The target was a RimJ/RimL family protein N-acetyltransferase from Sphingobacteriaceae.

Target sequence: MAIQLETDRLILKQFSEEDAAYLFELNNDPDVTRYVGEGAYKSIDDVRNFIKNYNQYEQYAQGRLNMFNKQTGEYIGWCGLKYLADKNYSDLGYRLLKRHWGKGYATEAAIACLDYGFKVLNLDKIIGTAMKENTASINVFKKLGLKYSHDNDCGEQPGVVYVITKENWGM

Starting minibinder sequence: DALARFLRALLRQRLRNSRTRAARRYARRALASIDDLTPDERKKILSRMLSPNGVDEVEFPPSGTIAIGHRRGDKTKIIFDE

Co-folded model of the target and the binder:
């Protein structure tokens, strides 16, 4: 494991096969996946195979990072960058267990990921995408300073793209 | 080692988004020589790459920690596991 981010309350670290059960629980909660258009994993082994084939860290110094509470060790969800090679830019994403919503964890982790993307990777811009009806996710984008750019469907659902640039991040 | 793997991925990213010939030339040269560099030389390259972007502090304890300040006063650390 090459990269780990630390915030006031969180440790962000790479997906690991030993943590596969956490990601399985996260992606198999219908309340969590309501706005992401993904099916549940069939097994924890399918999650391990996903993690084994996840190449964002080595190829791009990017990738989603599991979030753990720094004091208790409790799993919260994930947050991170994903390089979209076919588009030549990166997206910011996050997904939290429902019991951890409303505590500012998504915003806290996303600030660290944007700092990393702009200050360490020197990225020009980072996007966020969400279904139009996912107002909670869009509000996090707005708190982070992302600006509406255009509409773009998320699978079969209407969606939006928000954007932030290195210049607007500061900085 | 972990620092070398990270630095290689970082340099490839900088090549993809560099806007000047000088920045691309620097990244290509660093990438070509990375396996011949000592750990201290790799740390110096990383520090040079981060300094222009306002990284508040760079620490290289045995774990290879990088600390990043952000605009709300909190600090973010990047930790290399060597």
């Amino acid at each position: 494991m090459a990269i780990q981010l630390e915030t006031d309350r969180l440790i962000l670290k790479q997906f690991s096969e030993e943590d596969a059960a956490y990601l399985f629980e996260l992606n198999n909660d219908p309340d969590v996946t309501r706005y992401v258009g993904e099916g549940a994993y069939k097994s924890i082994d399918d999650v391990r195979n996903f993690i084994k084939n996840y190449n964002q860290y080595e190829q791009y110094a990017q990738g989603r990072l599991n979030m753990f509470n720094k004091q208790t060790g409790e799993y919260i969800g994930w947050c991170g960058l994903k390089y979209l090679a076919d588009k030549n830019y990166s997206d910011l994403g996050y997904r939290l267990l429902k019991r951890h919503w409303g505590k500012g964890y998504a915003t806290e982790a996303a600030i660290a990921c944007l700092d990393y993307g702009f200050k360490v990777l020197n990225l020009d811009k980072i996007i966020g995408t969400a279904m139009k009806e996912n107002t909670a996710s869009i509000n996090v984008f707005k708190k982070l300073g992302l600006k509406y750019s255009h509409d773009n469907d998320c699978g079969e659902q209407p969606g939006v793209v928000y954007v932030i640039t290195k210049e607007n991040w500061g900085m | 080692d972990a620092l070398a793997r990270f630095l290689r991925a970082l340099l490839r990213q900088r090549l993809r988004n560099s806007r000047t010939r000088a920045a691309r030339r620097y990244a290509r040269r660093a990438l070509a020589s990375i396996d011949d560099l000592t750990p201290d030389e790799r740390k110096k390259i990383l520090s040079r790459m981060l300094s222009p972007n306002g990284v508040d502090e760079v620490e290289f304890p045995p774990s290879g920690t990088i600390a990043i300040g952000h605009r709300r006063g909190d600090k973010t650390k990047i930790i290399f596991d060597e």

All complex structures and effects on binding were computed rather than measured.

## Round 1

The binder replacements N53F and T76L decreased predicted affinity, so the starting design remained the baseline. In a binder loop, N53 had hydrogen-bonded to target N122 and the K119 backbone; phenylalanine touched both residues but could not form these bonds. On strand 3, L76 kept target L5 and exchanged A112 for Y116.

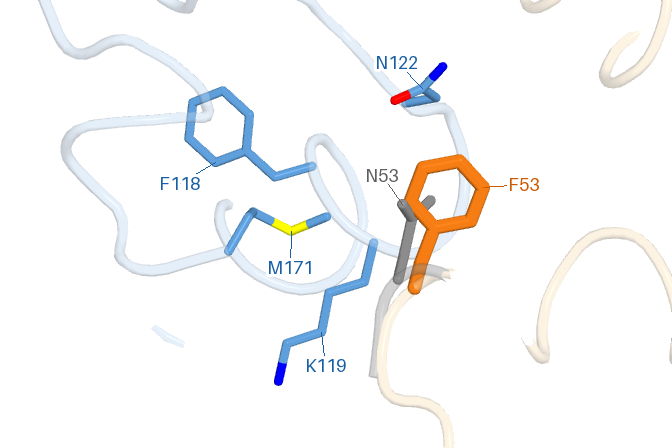
N53F near target K119 and N122, with the old side chain gray, the new one orange and target residues blue. Only one of the repeated predictions is pictured each time, with dashes for its possible hydrogen bonds; a bond that most other predictions lack is treated as absent in the text.

## Round 2

With R5Y and V55F, the modelled interaction became weaker. Y5 on helix 1 reached target M1, and loop residue F55 added target V120 to the existing K119 contact. However, hydrogen bonds from binder R14 to the target L121 backbone and from binder N53 to target N122 disappeared, possibly outweighing the added packing.

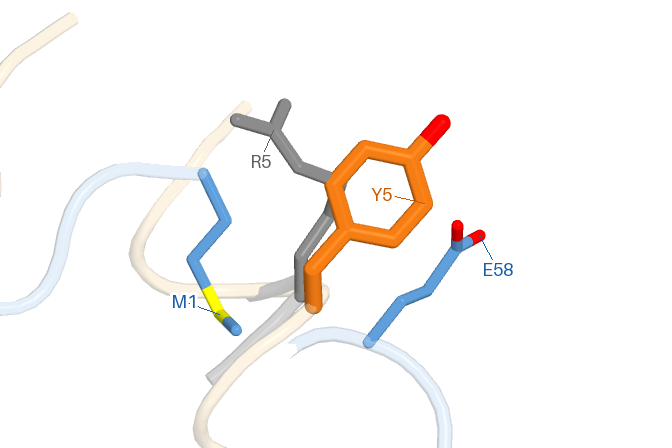
R5Y beside target M1 and E58.

## Round 3

F6H, N53D and I79V together ranked far lower. The binder could not be placed reliably, leaving the cause uncertain. Its F6 had rested against target A61 and Y116, a surface that may suit the more polar histidine less well.

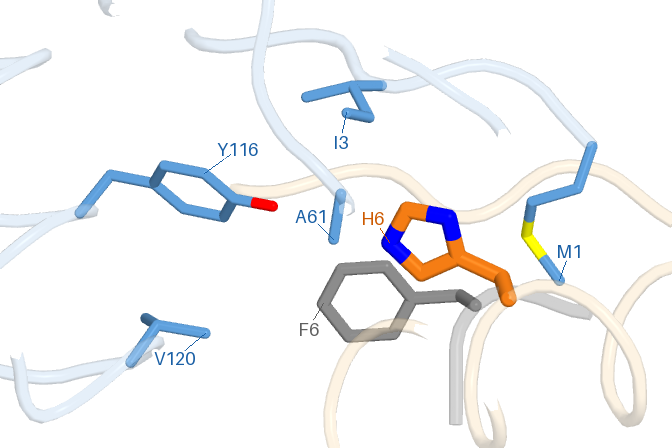
F6H with target M1, A61, Y116 and V120.

## Round 4

A9R, Q13F and R14W, all on helix 1, increased predicted affinity and were carried forward. R9 formed a salt bridge with target E58, whereas alanine had touched A61. F13 gave up a hydrogen bond to target Q62 but settled among Y60, Y83, L121 and L123, an aromatic and aliphatic patch suited to a phenyl ring. W14, whose indole can donate a hydrogen bond, retained the bond to the target V120 backbone but not that to L121. No replacement could be credited individually.

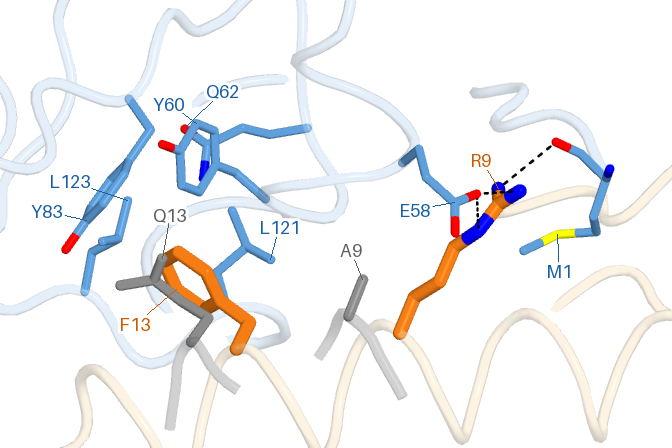
Q13F and A9R with target E58, Y60, Y83, L121 and L123.

## Round 5

The F13I, K77R and F80V variant was predicted to bind more weakly than the new baseline. I13 kept target Y60 and L121 but no longer reached Y83 or L123, suggesting that isoleucine filled this patch less completely. A salt bridge from R77 to target E6 and contact between V80 and target M1 apparently did not compensate.

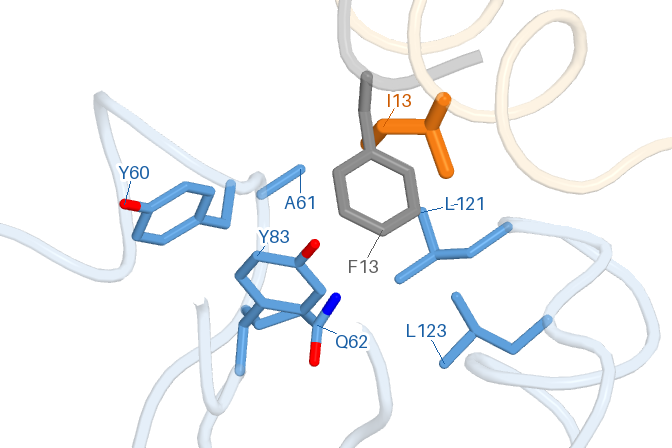
F13I among target Y60, Y83, L121 and L123.

## Round 6

F6Y and F80L greatly strengthened the modelled interaction and entered the baseline. Binder position 6 moved from target Y116 to M1, while loop position 80 still only grazed the target's N-terminus.

These local contacts hardly explained the gain, but the whole binder also shifted. Its W14, H70 and D74 gained contacts with target L121, K119 and T7, respectively. Strand 3 adopted a different register, with backbone hydrogen bonds joining binder K75, K77 and I79 to target E6, Q4 and A2. This reseating may have supplied the benefit.

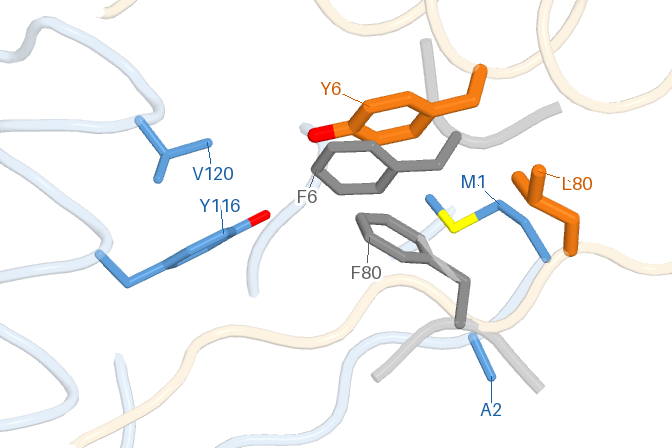
F6Y and F80L with target M1, A2, Y116 and V120.

## Round 7

Predicted affinity decreased sharply with N53F, D74K and T76L. F53 forfeited hydrogen bonds to target N122, K166 and the K119 backbone, and binder K75 lost its backbone pairing with target E6. These losses seemingly outweighed a salt bridge from K74 to target D8 and broader packing by L76.

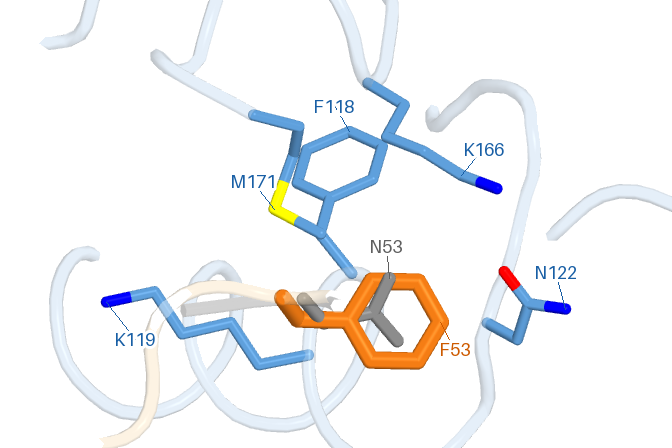
N53F beside target K119, N122 and K166.

## Round 8

N17Q, H70D and T76L were expected to reduce affinity. Q17 on helix 1 hydrogen-bonded to the target L121 backbone. On strand 2, D70 formed a salt bridge with target K119 in place of histidine's packing against D115 and K119; the nearby acid may have repelled it. L76 gained target A112 and D115 but lost L5.

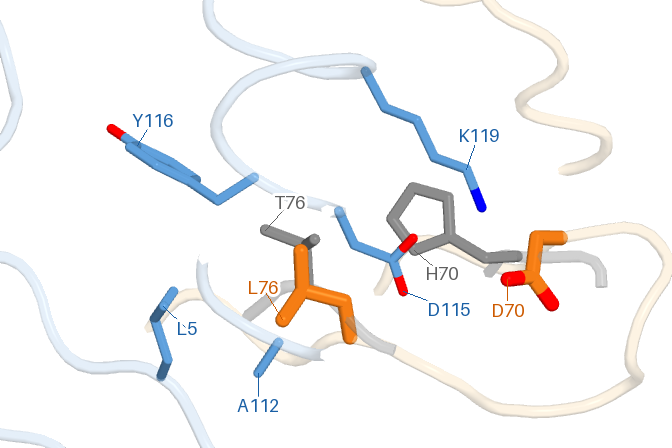
T76L and H70D near target A112, D115, Y116 and K119, with the old binder overlaid on the new pose.

## Round 9

D74K and T76L ranked lower than the baseline. Binder D74 had touched target T7 and lain near the like-charged D115, whereas K74 merely brushed target I111. L76 added target A112 and D115, but binder K75 again lost its backbone pairing. The setback was smaller than in round 7, which differed only by N53F, implicating that replacement in the additional loss.

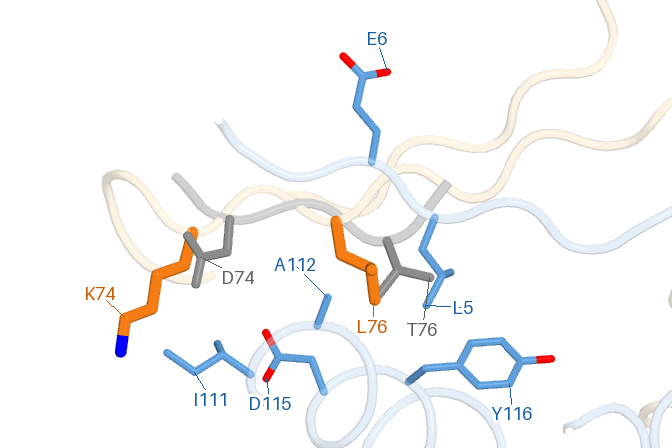
T76L and D74K near target L5, I111, A112 and Y116, with the old binder overlaid on the new pose.

## Round 10

R71A, K77T and I78W made the modelled interaction much weaker. A71 removed a positive charge near target K119, but T77 lost lysine's salt bridge to target E6 and switched its backbone partner from Q4 to E6. Position 78 moved from target M1 to L5 and Y116. Strand 3 thus appeared to slip toward its earlier register.

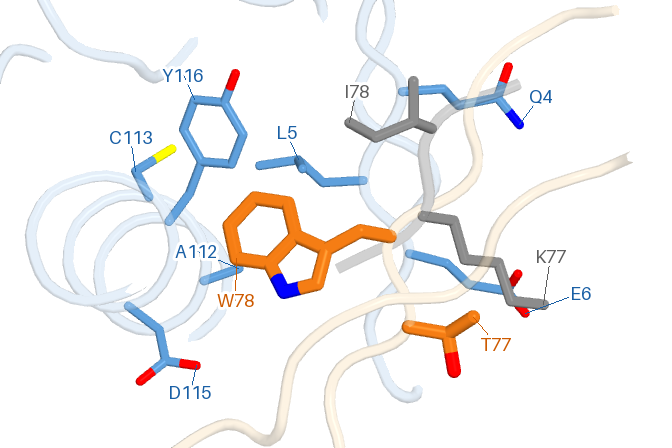
I78W and K77T near target Q4, L5, E6 and Y116, with the old binder overlaid on the new pose.

## Round 11

A binder carrying N17Q and N53F was predicted to bind far more weakly. Q17 reached the target L121 backbone, where the shorter asparagine had made only glancing contact. F53 lay against target K119, N122 and M171, but this packing was probably a poor substitute for the hydrogen bonds of N53.

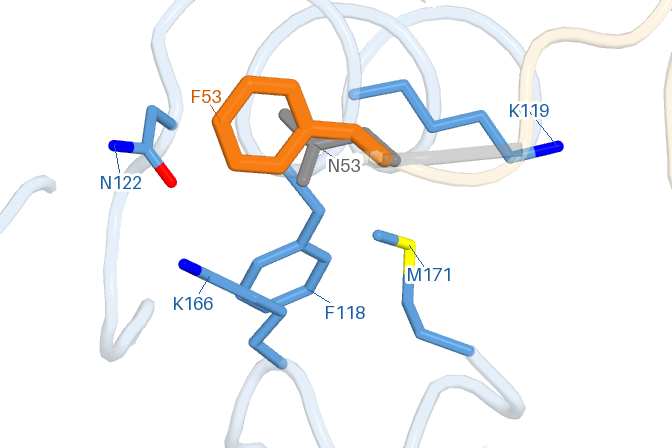
N53F with target K119, N122, K166 and M171.

## Round 12

F13E, R19H and V55A greatly decreased predicted affinity, and no dependable binding arrangement emerged. Glutamate would put a charge into the largely nonpolar patch that held binder F13. Histidine would be unlikely to sustain the salt bridges from loop residue R19 to target D124 and E167, and alanine offered less surface to target K119.

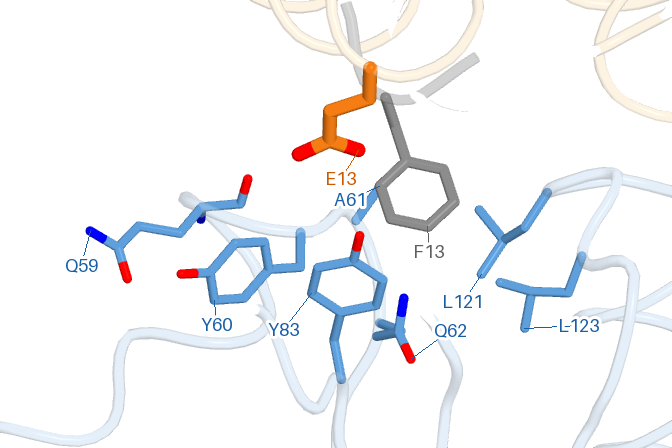
F13E among target Y60, Y83, L121 and L123, with the variant overlaid on the earlier pose.

## Round 13

The Y6G and R71F variant ranked far lower. Glycine, which tends to destabilize helices, removed most of the contact between position 6 and target M1. F71 met target D115, but the binder shifted: its L10 and W14 left target L121, and its F13 left target Y83. Looser packing of helix 1 was a plausible cause.

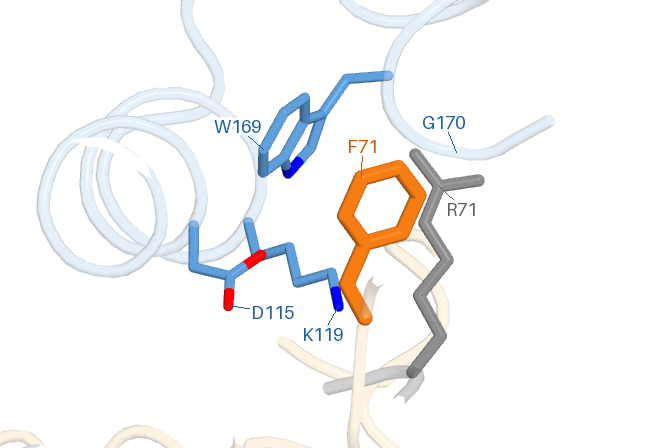
R71F near target D115, K119 and W169, with the old binder overlaid on the new pose.

## Round 14

N17L, N53F and I79L were expected to reduce affinity substantially. L17 gained contact with target L123, but F53 again lacked the loop's hydrogen bonds. The backbone partner of position 79 changed from target A2 to Q4, so altered strand pairing may also have contributed.

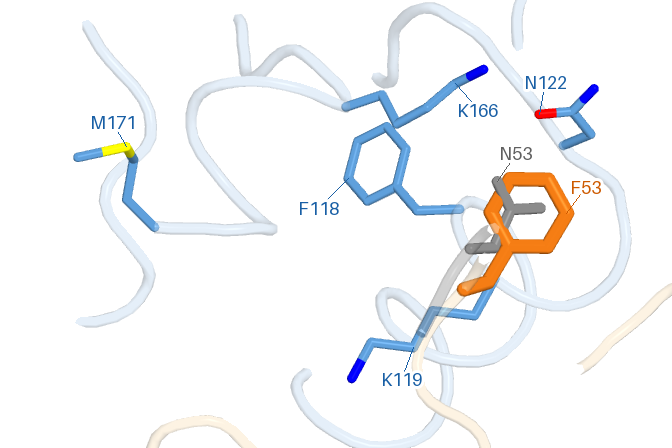
N53F near target F118, K119, N122 and K166.

## Round 15

The modelled interaction became much weaker with Y6L, L80V and D81L. L6 and V80 both touched target M1, while position 81 exchanged a hydrogen bond to the target M1 backbone for backbone pairing with A2. These contacts offered no clear explanation, although elsewhere binder L10 lost target L121 and binder N53 lost its bond to target K166.

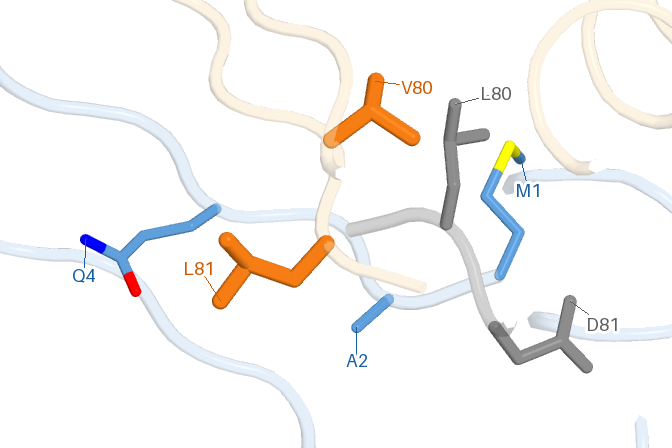
D81L and L80V near target M1, A2 and Q4, with the old binder overlaid on the new pose.

## Round 16

R42M with N53F caused a large decrease in predicted affinity, and the complex could not be modelled with confidence. Binder R42 on helix 3 had made no consistent target contact. Loss of the N53 hydrogen bonds was therefore the likelier cause, though an effect of M42 on the binder's fold could not be excluded.

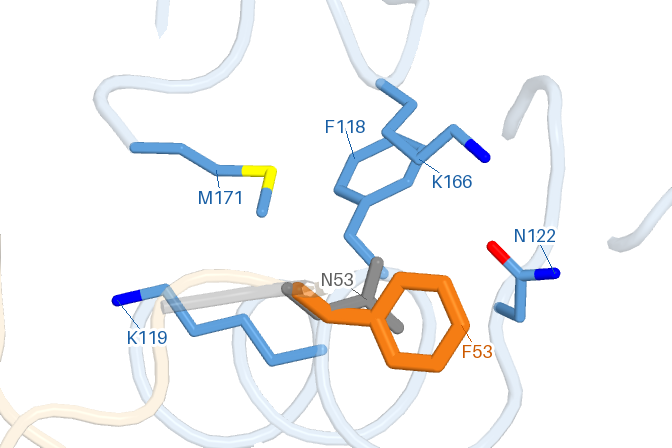
N53F alongside target K119, N122 and K166.

## Round 17

With R19V and R71Q, the binder was predicted to bind much more weakly. V19 still touched target D124 but could not form salt bridges with it or E167. Q71 removed the like charge near target K119 and made no lasting contact. Any relief from repulsion was apparently too small to offset the lost charge pairs.

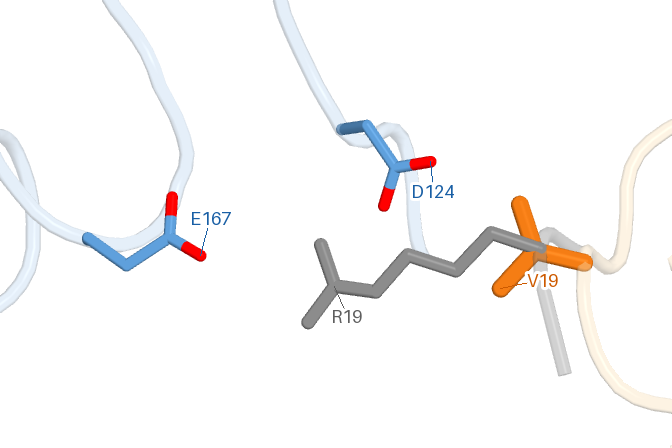
R19V beside target D124 and E167.

## Round 18

R19L, D74E and L80R ranked far lower, with no trustworthy placement of the binder. Leucine could not reproduce the salt bridges to target D124 and E167, consistent with the other replacements of binder R19, although the three effects could not be separated.

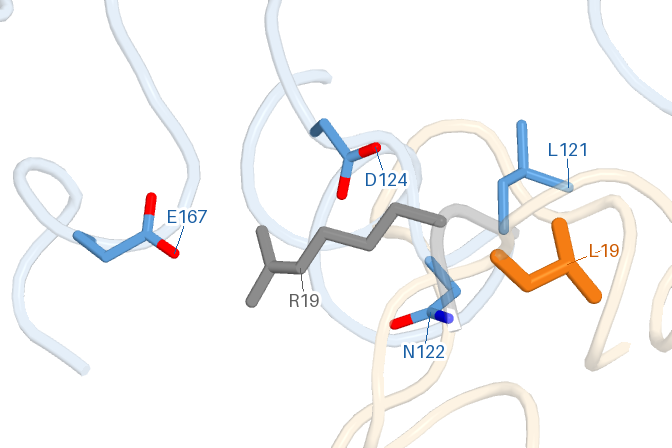
R19L near target D124 and E167, with the variant overlaid on the earlier pose.

## Final design and target preferences

The best design was that of round 6, which carried F6Y, A9R, Q13F, R14W and F80L and ranked far higher than the start.

Final sequence: DALARYLRRLLRFWLRNSRTRAARRYARRALASIDDLTPDERKKILSRMLSPNGVDEVEFPPSGTIAIGHRRGDKTKIILDE

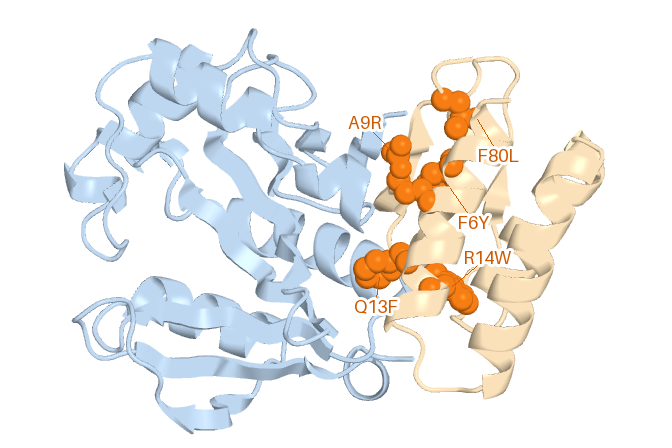
The final complex, with the target pale blue, the binder pale orange and side chains that differ from the start as orange spheres.

The predictions favored large hydrophobic side chains along binder helix 1: an aromatic ring at 13 for target Y60, Y83, L121 and L123, with leucine at 10 and tryptophan at 14 near target V120 and L121. Binder Y6 and R9 covered target M1, with R9 also reaching E58 and A61. In the binder loops, they favored arginine at 19 for target D124 and E167, and asparagine at 53 for hydrogen bonds to target K119, N122 and K166. They also favored pairing the backbone of binder positions 75, 77 and 79 with target E6, Q4 and A2.

Because replacements came in groups, these preferences were largely inferred. The predictions argued against removing the ring at binder position 13, the charge at 19 or the amide at 53, and against pursuing extra nonpolar contact at the expense of hydrogen bonds or strand register.